Engineer: One residue stands out on this site: an aspartate in a target loop, with a greasy helix on one side and a strongly basic strand on the other. The target is an HTH arsR-type domain-containing protein from Alphaproteobacteria, a family best known for DNA-binding transcription regulators.

Target sequence: MANYSASDSATLDRAFHALGDATRRGVIAQLSLGEASIAELAEPYDMALPSFLQHVRVLEKAGLVSSRKEGRVRHCRLEAARLAELKSWITQYQQAWAARLDRLDTFLNATDPKKDT

The binder is a nanobody, numbered sequentially along its chain, as is the target.

Starting design: QVQLVESGGGLVQAGGSLRLSCAASGRTSDIFEMGWFRQAQGKEREFVATIKLRGGRTYYTNSVKGRFTISRDDATNTVYLQMNSLKPEDTAIYYCAAFSDYPDSGPITLDYFNYWGQGTQVTVSS

A model of the two together, with the target as the first chain:
């Protein structure tokens, strides 16, 4: 059982802020398919590499992306644990809303005369 | 290893021109992008212009568009910055930098180019 409640408010803020950008979501999508080098990640974007690296830095500071050297190549990878924390936060509210809809549905069905017969 | 050597800096009056050169040596086949950064006194280093070595696409920060031109000579592994219509606000130390996915040593970081020159001073007097 993973305990994601240890994330502080600032950590959660950084992570959601990082995902509020189309370029950064595109980097996440590519890394969900496997590790990639900086050059590979930057290739589909028409921007200066310094500008692209700022996006990667935002993702790294948010704990969503990390890098390591494997052999001769620096590789970026997705940090799935951080992404799971965001999913847990979202799911919490989806489940609360679903429970309210189930209660309403139960009430409406209980008042339907045709269903009692 | 990659070594970068800048030249061409100096003192020039506003409206004048300078051409900076950056010669790269060592394992230059692994470089994907080169460019120029600058740092004015008391300010953070900022990107000025970059060029992708495959395809030759160039990029500029907004304050230099139309005035500065980055180019390269593949035969000499040299990148140039032609600076025209210079303004006092362009006064800074200009650094050549290069990026490679294949860093030679040191900690891996995601927030900067991995090879840097020593810098060359550009001073634009009013």
């Amino acid at each position: 059982m993973a305990n994601y409640s240890a994330s502080d408010s600032a950590t959660l803020d950084r992570a959601f802020h990082a995902l509020g950008d189309a370029t950064r979501r595109g980097v996440i999508a590519q890394l969900s398919l496997g590790e990639a080098s900086i050059a590979e990640l930057a290739e589909p974007y028409d921007m200066a590499l310094p500008s692209f690296l700022q996006h990667v830095r935002v993702l790294e500071k948010a704990g969503l992306v990390s890098s390591r050297k494997e052999g001769r190549v620096r590789h970026c990878r997705l940090e799935a644990a951080r992404l799971a924390e965001l999913k847990s936060w979202i799911t919490q509210y989806q489940q609360a809303w679903a429970a309210r809809l189930d209660r309403l549905d139960t009430f409406l069905n209980a008042t339907d005369p045709k269903k009692d017969t | 290893q990659v070594q970068l050597v800048e030249s061409g800096g100096g003192l020039v009056q506003a409206g004048g021109s300078l051409r900076l050169s950056c010669a790269a040596s060592g394992r230059t086949s692994d470089i994907f992008e080169m460019g120029w950064f600058r740092q004015a006194q008391g300010k953070e280093r900022e990107f000025v212009a970059t060029i992708k070595l495959r395809g030759g696409r160039t990029y500029y920060t907004n304050s230099v568009k139309g005035r500065f031109t980055i180019s390269r000579d593949d035969a000499t592994n040299t990148v140039y910055l032609q600076m025209n219509s210079l303004k006092p606000e362009d006064t800074a130390i200009y650094y050549c930098a290069a990026f490679s996915d294949y860093p030679d040593s040191g900690p891996i970081t995601l927030d900067y180019f991995n090879y840097w020159g020593q810098g060359t001073q550009v001073t634009v007097s009013s």

How does it meet that aspartate?

Analyst: The aspartate is D46. Binder R57 forms a salt bridge with it, and binder Y59 hydrogen-bonds to it while packing on target M47 and A48. Elsewhere, binder F99, F113 and framework F37 and F47 cover the greasy patch around target I38, L49 and P50. Binder D101 hydrogen-bonds to target S37 and to the backbone of I38 and A39, and E33 to the backbone of L49. Everything here, structures and binding effects alike, is computed, not measured.

Engineer: The first design carries R57→K + P103→Y, in CDR2 and CDR3. What happens?

Analyst: It is predicted to improve binding, so both mutations enter the reference. K57 keeps the salt bridge with target D46. P103 only packs on target R74; Y103 still does, and adds a hydrogen bond to R74 plus backbone hydrogen bonds with R72. The extra polar contacts at 103 probably help, though the two mutations aren't separated.

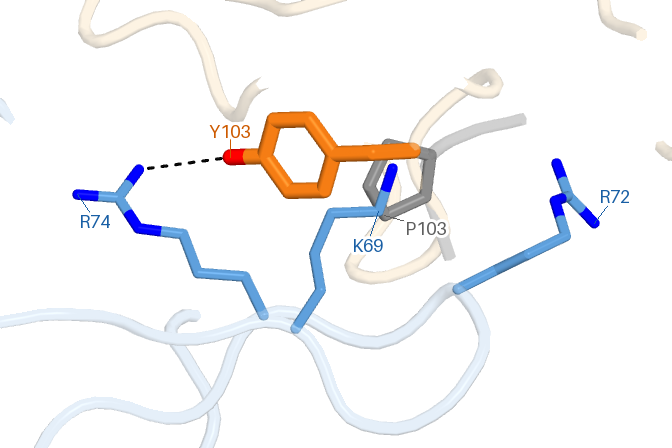
P103→Y with target K69, R72 and R74; the old side chain is gray, the new one orange and the target's residues blue. The close-ups each come from a single predicted structure, whose polar contacts are dashed; some don't hold up in repeat predictions, and the text doesn't count them.

Engineer: Next, Y59→D + Y115→F. Does the CDR2 position accept an acid?

Analyst: The pair is predicted to impair binding severely, and the reference stays. No reliable placement of the binder survives. Y59 gives up its hydrogen bond to target D46 and its packing on D46, M47 and A48, whereas Y115 has only slight contact with target R72. Losing the aromatic ring at 59 is the likelier cost.

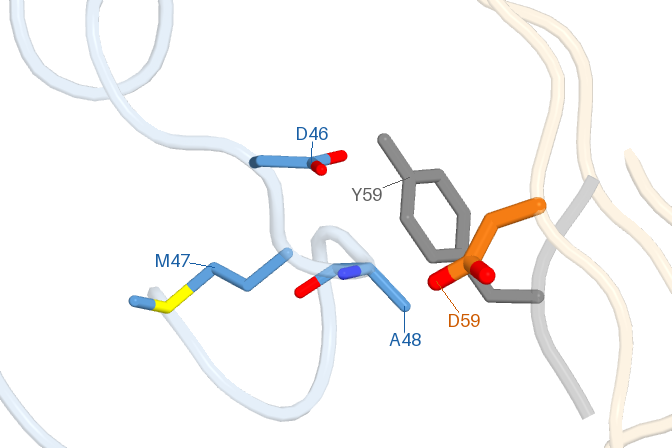
Y59→D beside target D46, M47 and A48.

Engineer: And D101→F + Y103→F, both in CDR3?

Analyst: This design is predicted to impair binding by a wide margin, and is dropped. D101 holds target S37 and the backbone of I38 and A39; Y103 hydrogen-bonds to R74. Phenylalanine's side chain can do neither job, which may be why the modelled pose is lost.

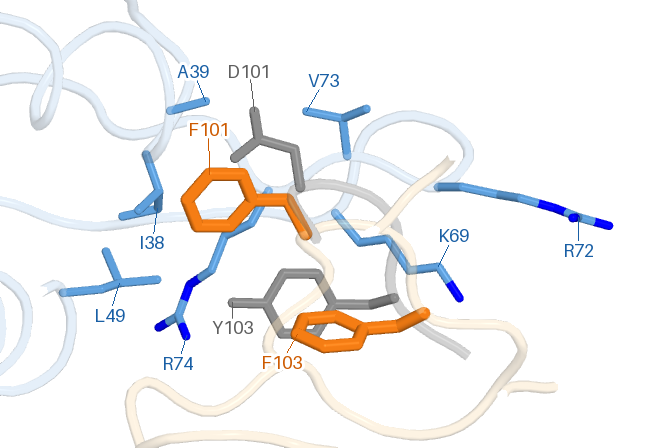
D101→F and Y103→F with target I38, A39, L49, K69, R72, V73 and R74.

Engineer: Then K57→I + D104→G + Y115→H. Which contacts are at stake?

Analyst: Binding is again predicted to be badly impaired, so the reference is unchanged. K57 has the salt bridge with target D46, D104 a backbone hydrogen bond to target K69, and Y115 next to nothing. With the interface no longer confidently modelled, blame can't be assigned, but uncharged isoleucine cannot replace the salt bridge.

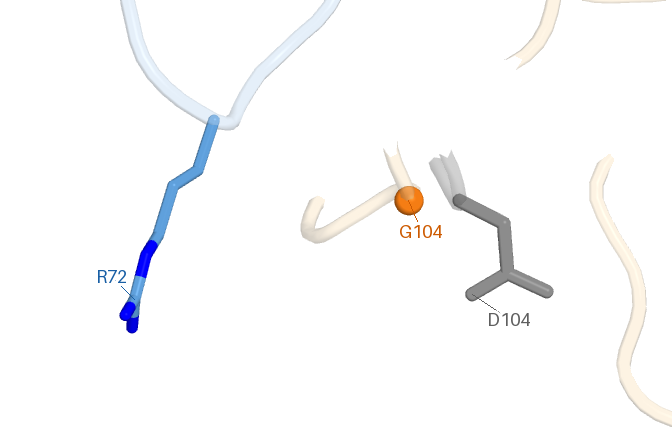
D104→G near target R72.

Engineer: What about F99→G + Y103→G + L110→I?

Analyst: Predicted to impair binding heavily; not kept. F99 packs on target I38 and L49, while G99 only grazes L49. G103 retains a backbone hydrogen bond with target R72 and gains one to K69, but loses all contact with R74. I110 packs on target R57, and binder D30 gains a salt bridge with R72. Those gains presumably don't offset the two lost aromatic side chains.

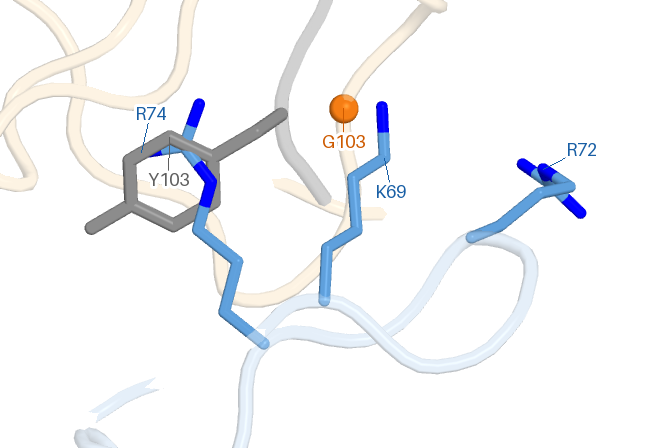
Y103→G with target K69, R72 and R74.

Engineer: D101→N + Y103→R + L110→E keeps polar groups at all three sites. Is that enough?

Analyst: No: it is predicted to impair binding drastically, and the reference stands. N101 is close in size to D101 but lacks its negative charge, a plausible loss beside target S37, I38 and A39. The arginine at 103 also replaces a tyrosine that contacts target R72 and R74. No dependable interface remains to show which change matters most.

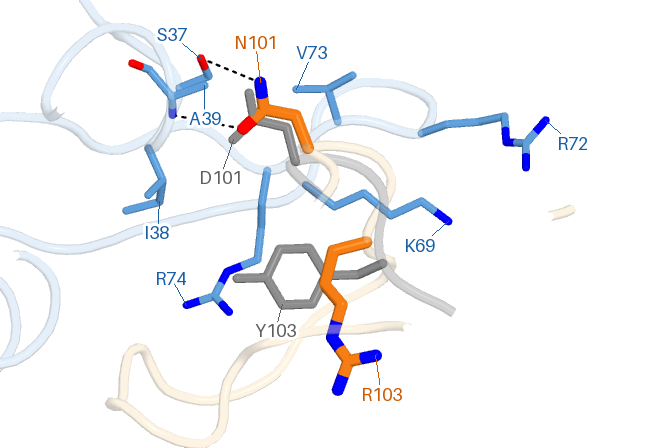
D101→N and Y103→R with target S37, I38, A39, K69, R72, V73 and R74.

Engineer: Y59→R + S105→V puts a positive charge near target D46. The outcome?

Analyst: It is predicted to impair binding strongly, so Y59 and S105 remain. Arginine's charge is opposite to D46's, but it has no aromatic ring to pack on M47 and A48 as Y59 does, and that may matter more. S105 makes only light contact with target K69, so its share is unclear.

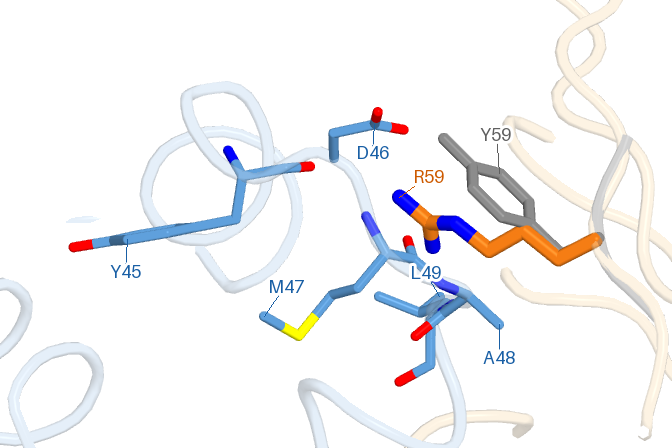
Y59→R, laid onto the earlier design's pose, with target Y45, D46, M47, A48 and L49.

Engineer: Now F99→Y + D104→G + Y112→F, all in CDR3.

Analyst: This trio is predicted to improve binding, and all three mutations join the reference. Y99 still packs on target I38 and L49. G104 keeps the backbone hydrogen bond to K69 and adds one with R72. F112 gives up a hydrogen bond to target Q54 and packing on P50, but packs on L53 and Q54. Phenylalanine's lower polarity may suit that greasy spot; the separate contributions are unknown.

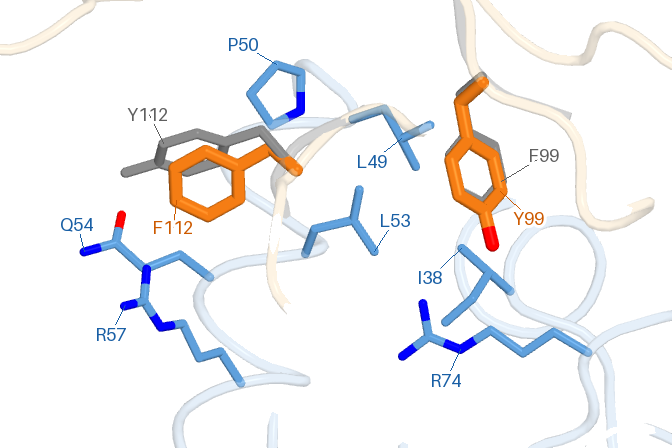
Y112→F and F99→Y with target I38, L49, P50, L53, Q54, R57 and R74.

Engineer: Y102→E + L110→D offers two acids to a basic surface. Does it pay?

Analyst: It is predicted to impair binding, though less severely than most of the failures so far, and is set aside. E102 forms a salt bridge with target R72 in place of Y102's packing, and D110 forms one with target R57. Meanwhile F32 loses its packing on target A42, and Y103 its hydrogen bond to R74. The new charge pairs apparently don't repay what is lost.

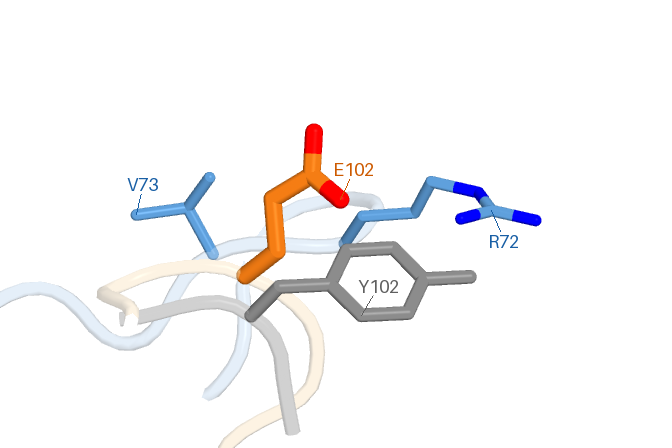
Y102→E with target R72 and V73.

Engineer: And K57→Y + I108→S?

Analyst: Binding is predicted to be impaired by a large amount; both original residues stay. I108 packs along target S67, R68, K69 and R74, and serine is smaller and more polar, so it probably covers that strand poorly. Tyrosine at 57 also lacks the charge that pairs with target D46. The pose is too uncertain to weigh one against the other.

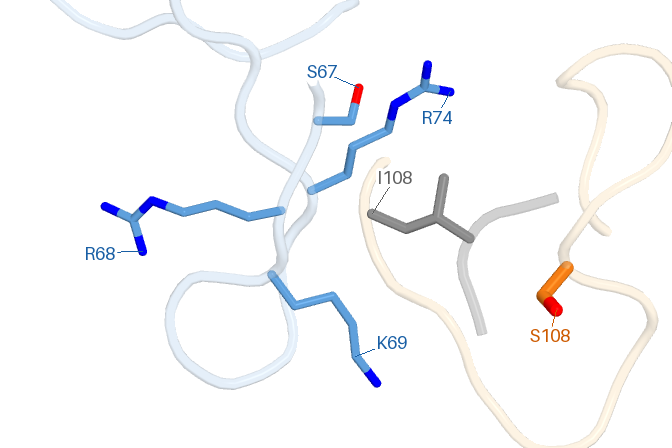
I108→S, laid onto the earlier design's pose, with target S67, R68, K69 and R74.

Engineer: E33→D + L110→F keeps the acid in CDR1. Is the shorter side chain tolerated?

Analyst: The design is predicted to impair binding, so E33 and L110 are retained. D33 still packs on target L49 but loses the hydrogen bond to its backbone, perhaps because aspartate is shorter. F110 gains packing on target E60 and a backbone hydrogen bond to R57, without rescuing the result.

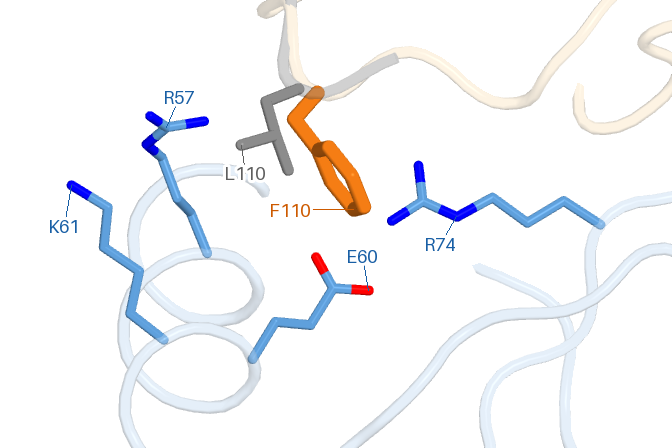
L110→F with target R57, E60, K61 and R74.

Engineer: L110→D returns, this time with G106→Q.

Analyst: This pairing is predicted to improve binding, and both mutations are carried forward. Q106 keeps the backbone hydrogen bond to target K69, and D110 only brushes target R57. Y103 gains packing on K69 while S105 loses a backbone hydrogen bond to it. These small shifts don't really explain the gain. They do suggest that D110 isn't harmful in itself, which casts more suspicion on the earlier Y102→E.

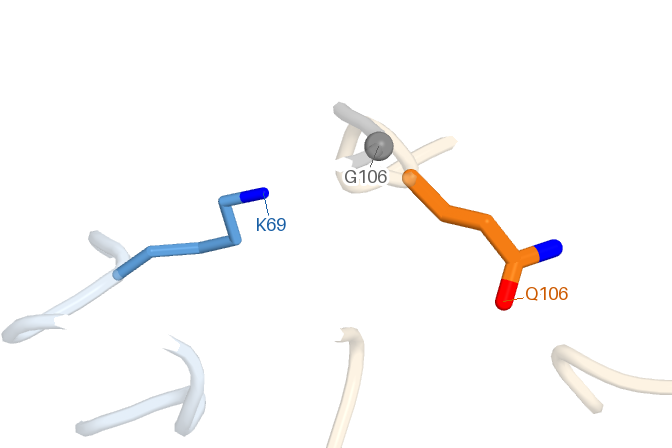
G106→Q beside target K69.

Engineer: K52→L + D101→K?

Analyst: Predicted to impair binding profoundly; the reference holds. K52 barely meets target M47 and L49, whereas D101 anchors S37, I38 and A39 and shares a backbone hydrogen bond with R74. Lysine reverses the charge at 101, the likelier source of trouble, and the predicted complex loses its definition.

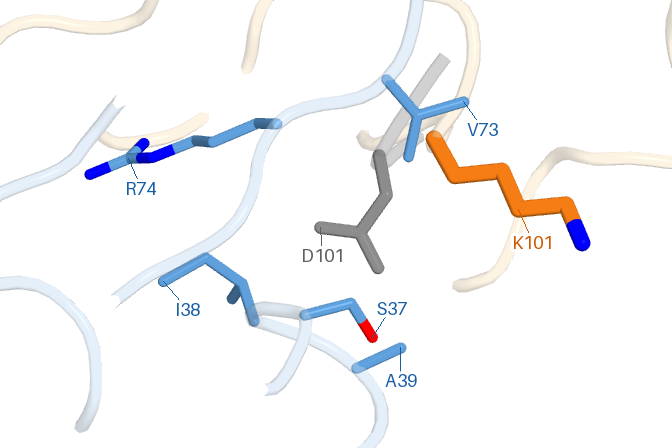
D101→K, laid onto the earlier design's pose, with target S37, I38, A39, V73 and R74.

Engineer: S29→F + G55→K + S105→D adds charge at the edges. Any effect?

Analyst: It is predicted to leave binding essentially unchanged, so the reference stays as it is. K55 forms a salt bridge with target E43 and D105 one with target R72, while residue 29 has no lasting contact either way. Binder R54 already pairs with E43, so K55 may be partly redundant.

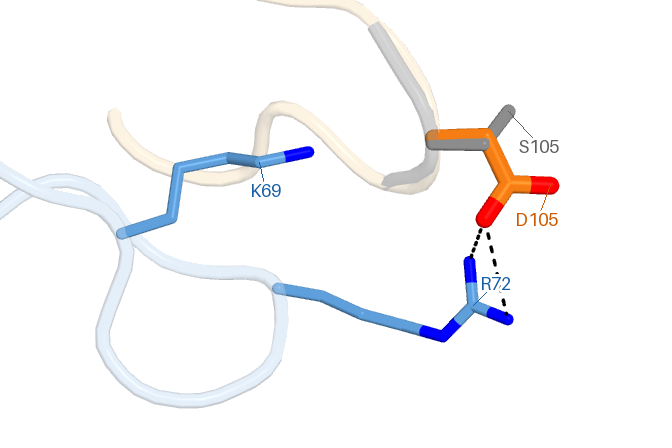
S105→D with target K69 and R72.

Engineer: Y59→K + Y102→W + Y103→E changes three tyrosines together.

Analyst: It is predicted to impair binding very strongly, and none is adopted. Lysine again offers D46 a positive charge but no ring for M47 and A48. Y102 and Y103 both hydrogen-bond to the basic strand, at target R72 and R74 respectively. With no trustworthy pose, the three effects can't be separated.

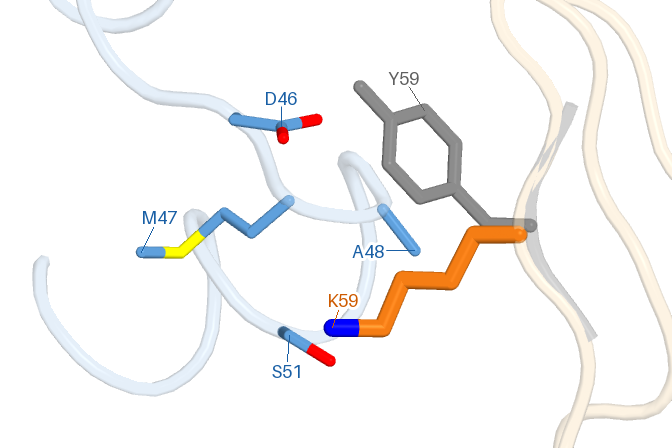
Y59→K, laid onto the earlier design's pose, with target D46, M47, A48 and S51.

Engineer: Y59→L + D101→V + F112→Y?

Analyst: Binding is predicted to be impaired to a great extent, and the reference is kept. Leucine and valine are greasy but can't form the side-chain hydrogen bonds that Y59 and D101 make, a probable cause. F112, which packs on target L53, Q54 and R57, changes at the same time, so its part is unresolved.

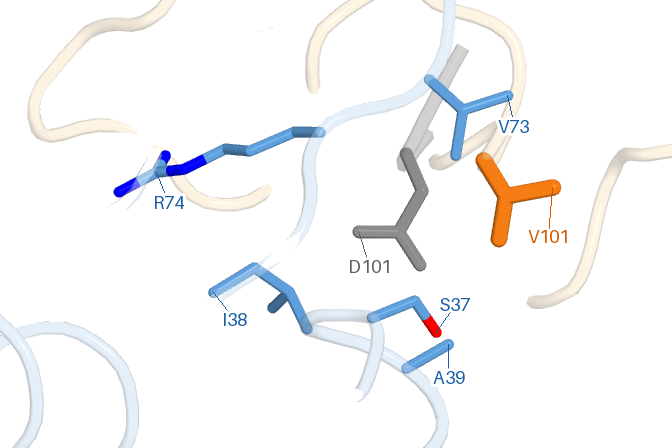
D101→V with target S37, I38, A39, V73 and R74.

Engineer: And E33→L + K57→G + Y102→L?

Analyst: That too is predicted to impair binding greatly, and is rejected. The mutations remove E33's hydrogen bond to the L49 backbone, K57's salt bridge with D46 and Y102's contacts with R72. Losing two charged side chains and an aromatic one plausibly explains the collapse, but not which matters most.

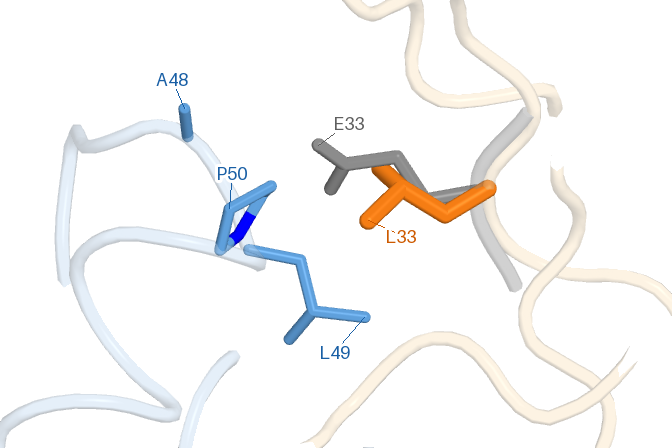
E33→L, laid onto the earlier design's pose, with target A48, L49 and P50.

Engineer: Which design ends up as the best?

Analyst: The one holding R57→K, F99→Y, P103→Y, D104→G, G106→Q, L110→D and Y112→F. Its predicted binding is far stronger than the starting design's.

Final design: QVQLVESGGGLVQAGGSLRLSCAASGRTSDIFEMGWFRQAQGKEREFVATIKLRGGKTYYTNSVKGRFTISRDDATNTVYLQMNSLKPEDTAIYYCAAYSDYYGSQPITDDFFNYWGQGTQVTVSS

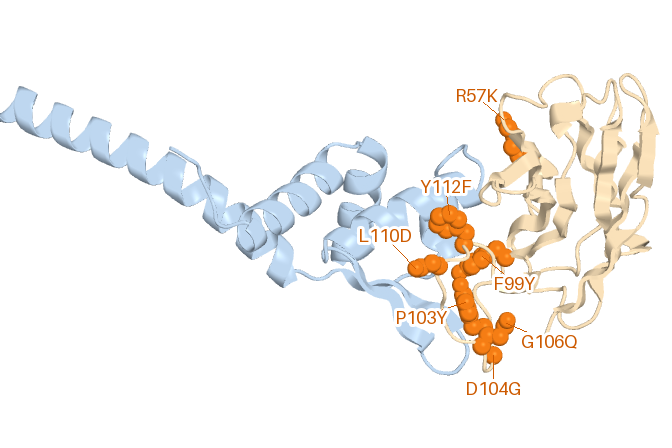
The whole final complex, with the target pale blue, the binder pale orange and the side chains that differ from the start shown as orange spheres.

Engineer: So what does this target want from a binder?

Analyst: The predictions favor a tyrosine at 59, over target D46, M47 and A48: aspartate, arginine, lysine and leucine all fare badly, though always alongside other mutations. They favor a positive charge at 57 to pair with D46, and either lysine or arginine does so. An acid belongs at 101, facing S37, I38 and A39, and glutamate at 33, by L49, since even aspartate there comes with a loss.

Along the basic strand, tyrosines at 102 and 103 look best, with a greasy residue at 108. An acid at 102 or 103 appears only in losing designs, so matching charge alone seems a poor guide. Against the greasy helix, keep an aromatic at 99 and phenylalanine at 112. Glycine at 104 fits the best design, and aspartate at 110 seems to depend on its partners. Avoid trading the core tyrosines or acids for new salt bridges at the rim; whether any of this holds in a real complex is unknown.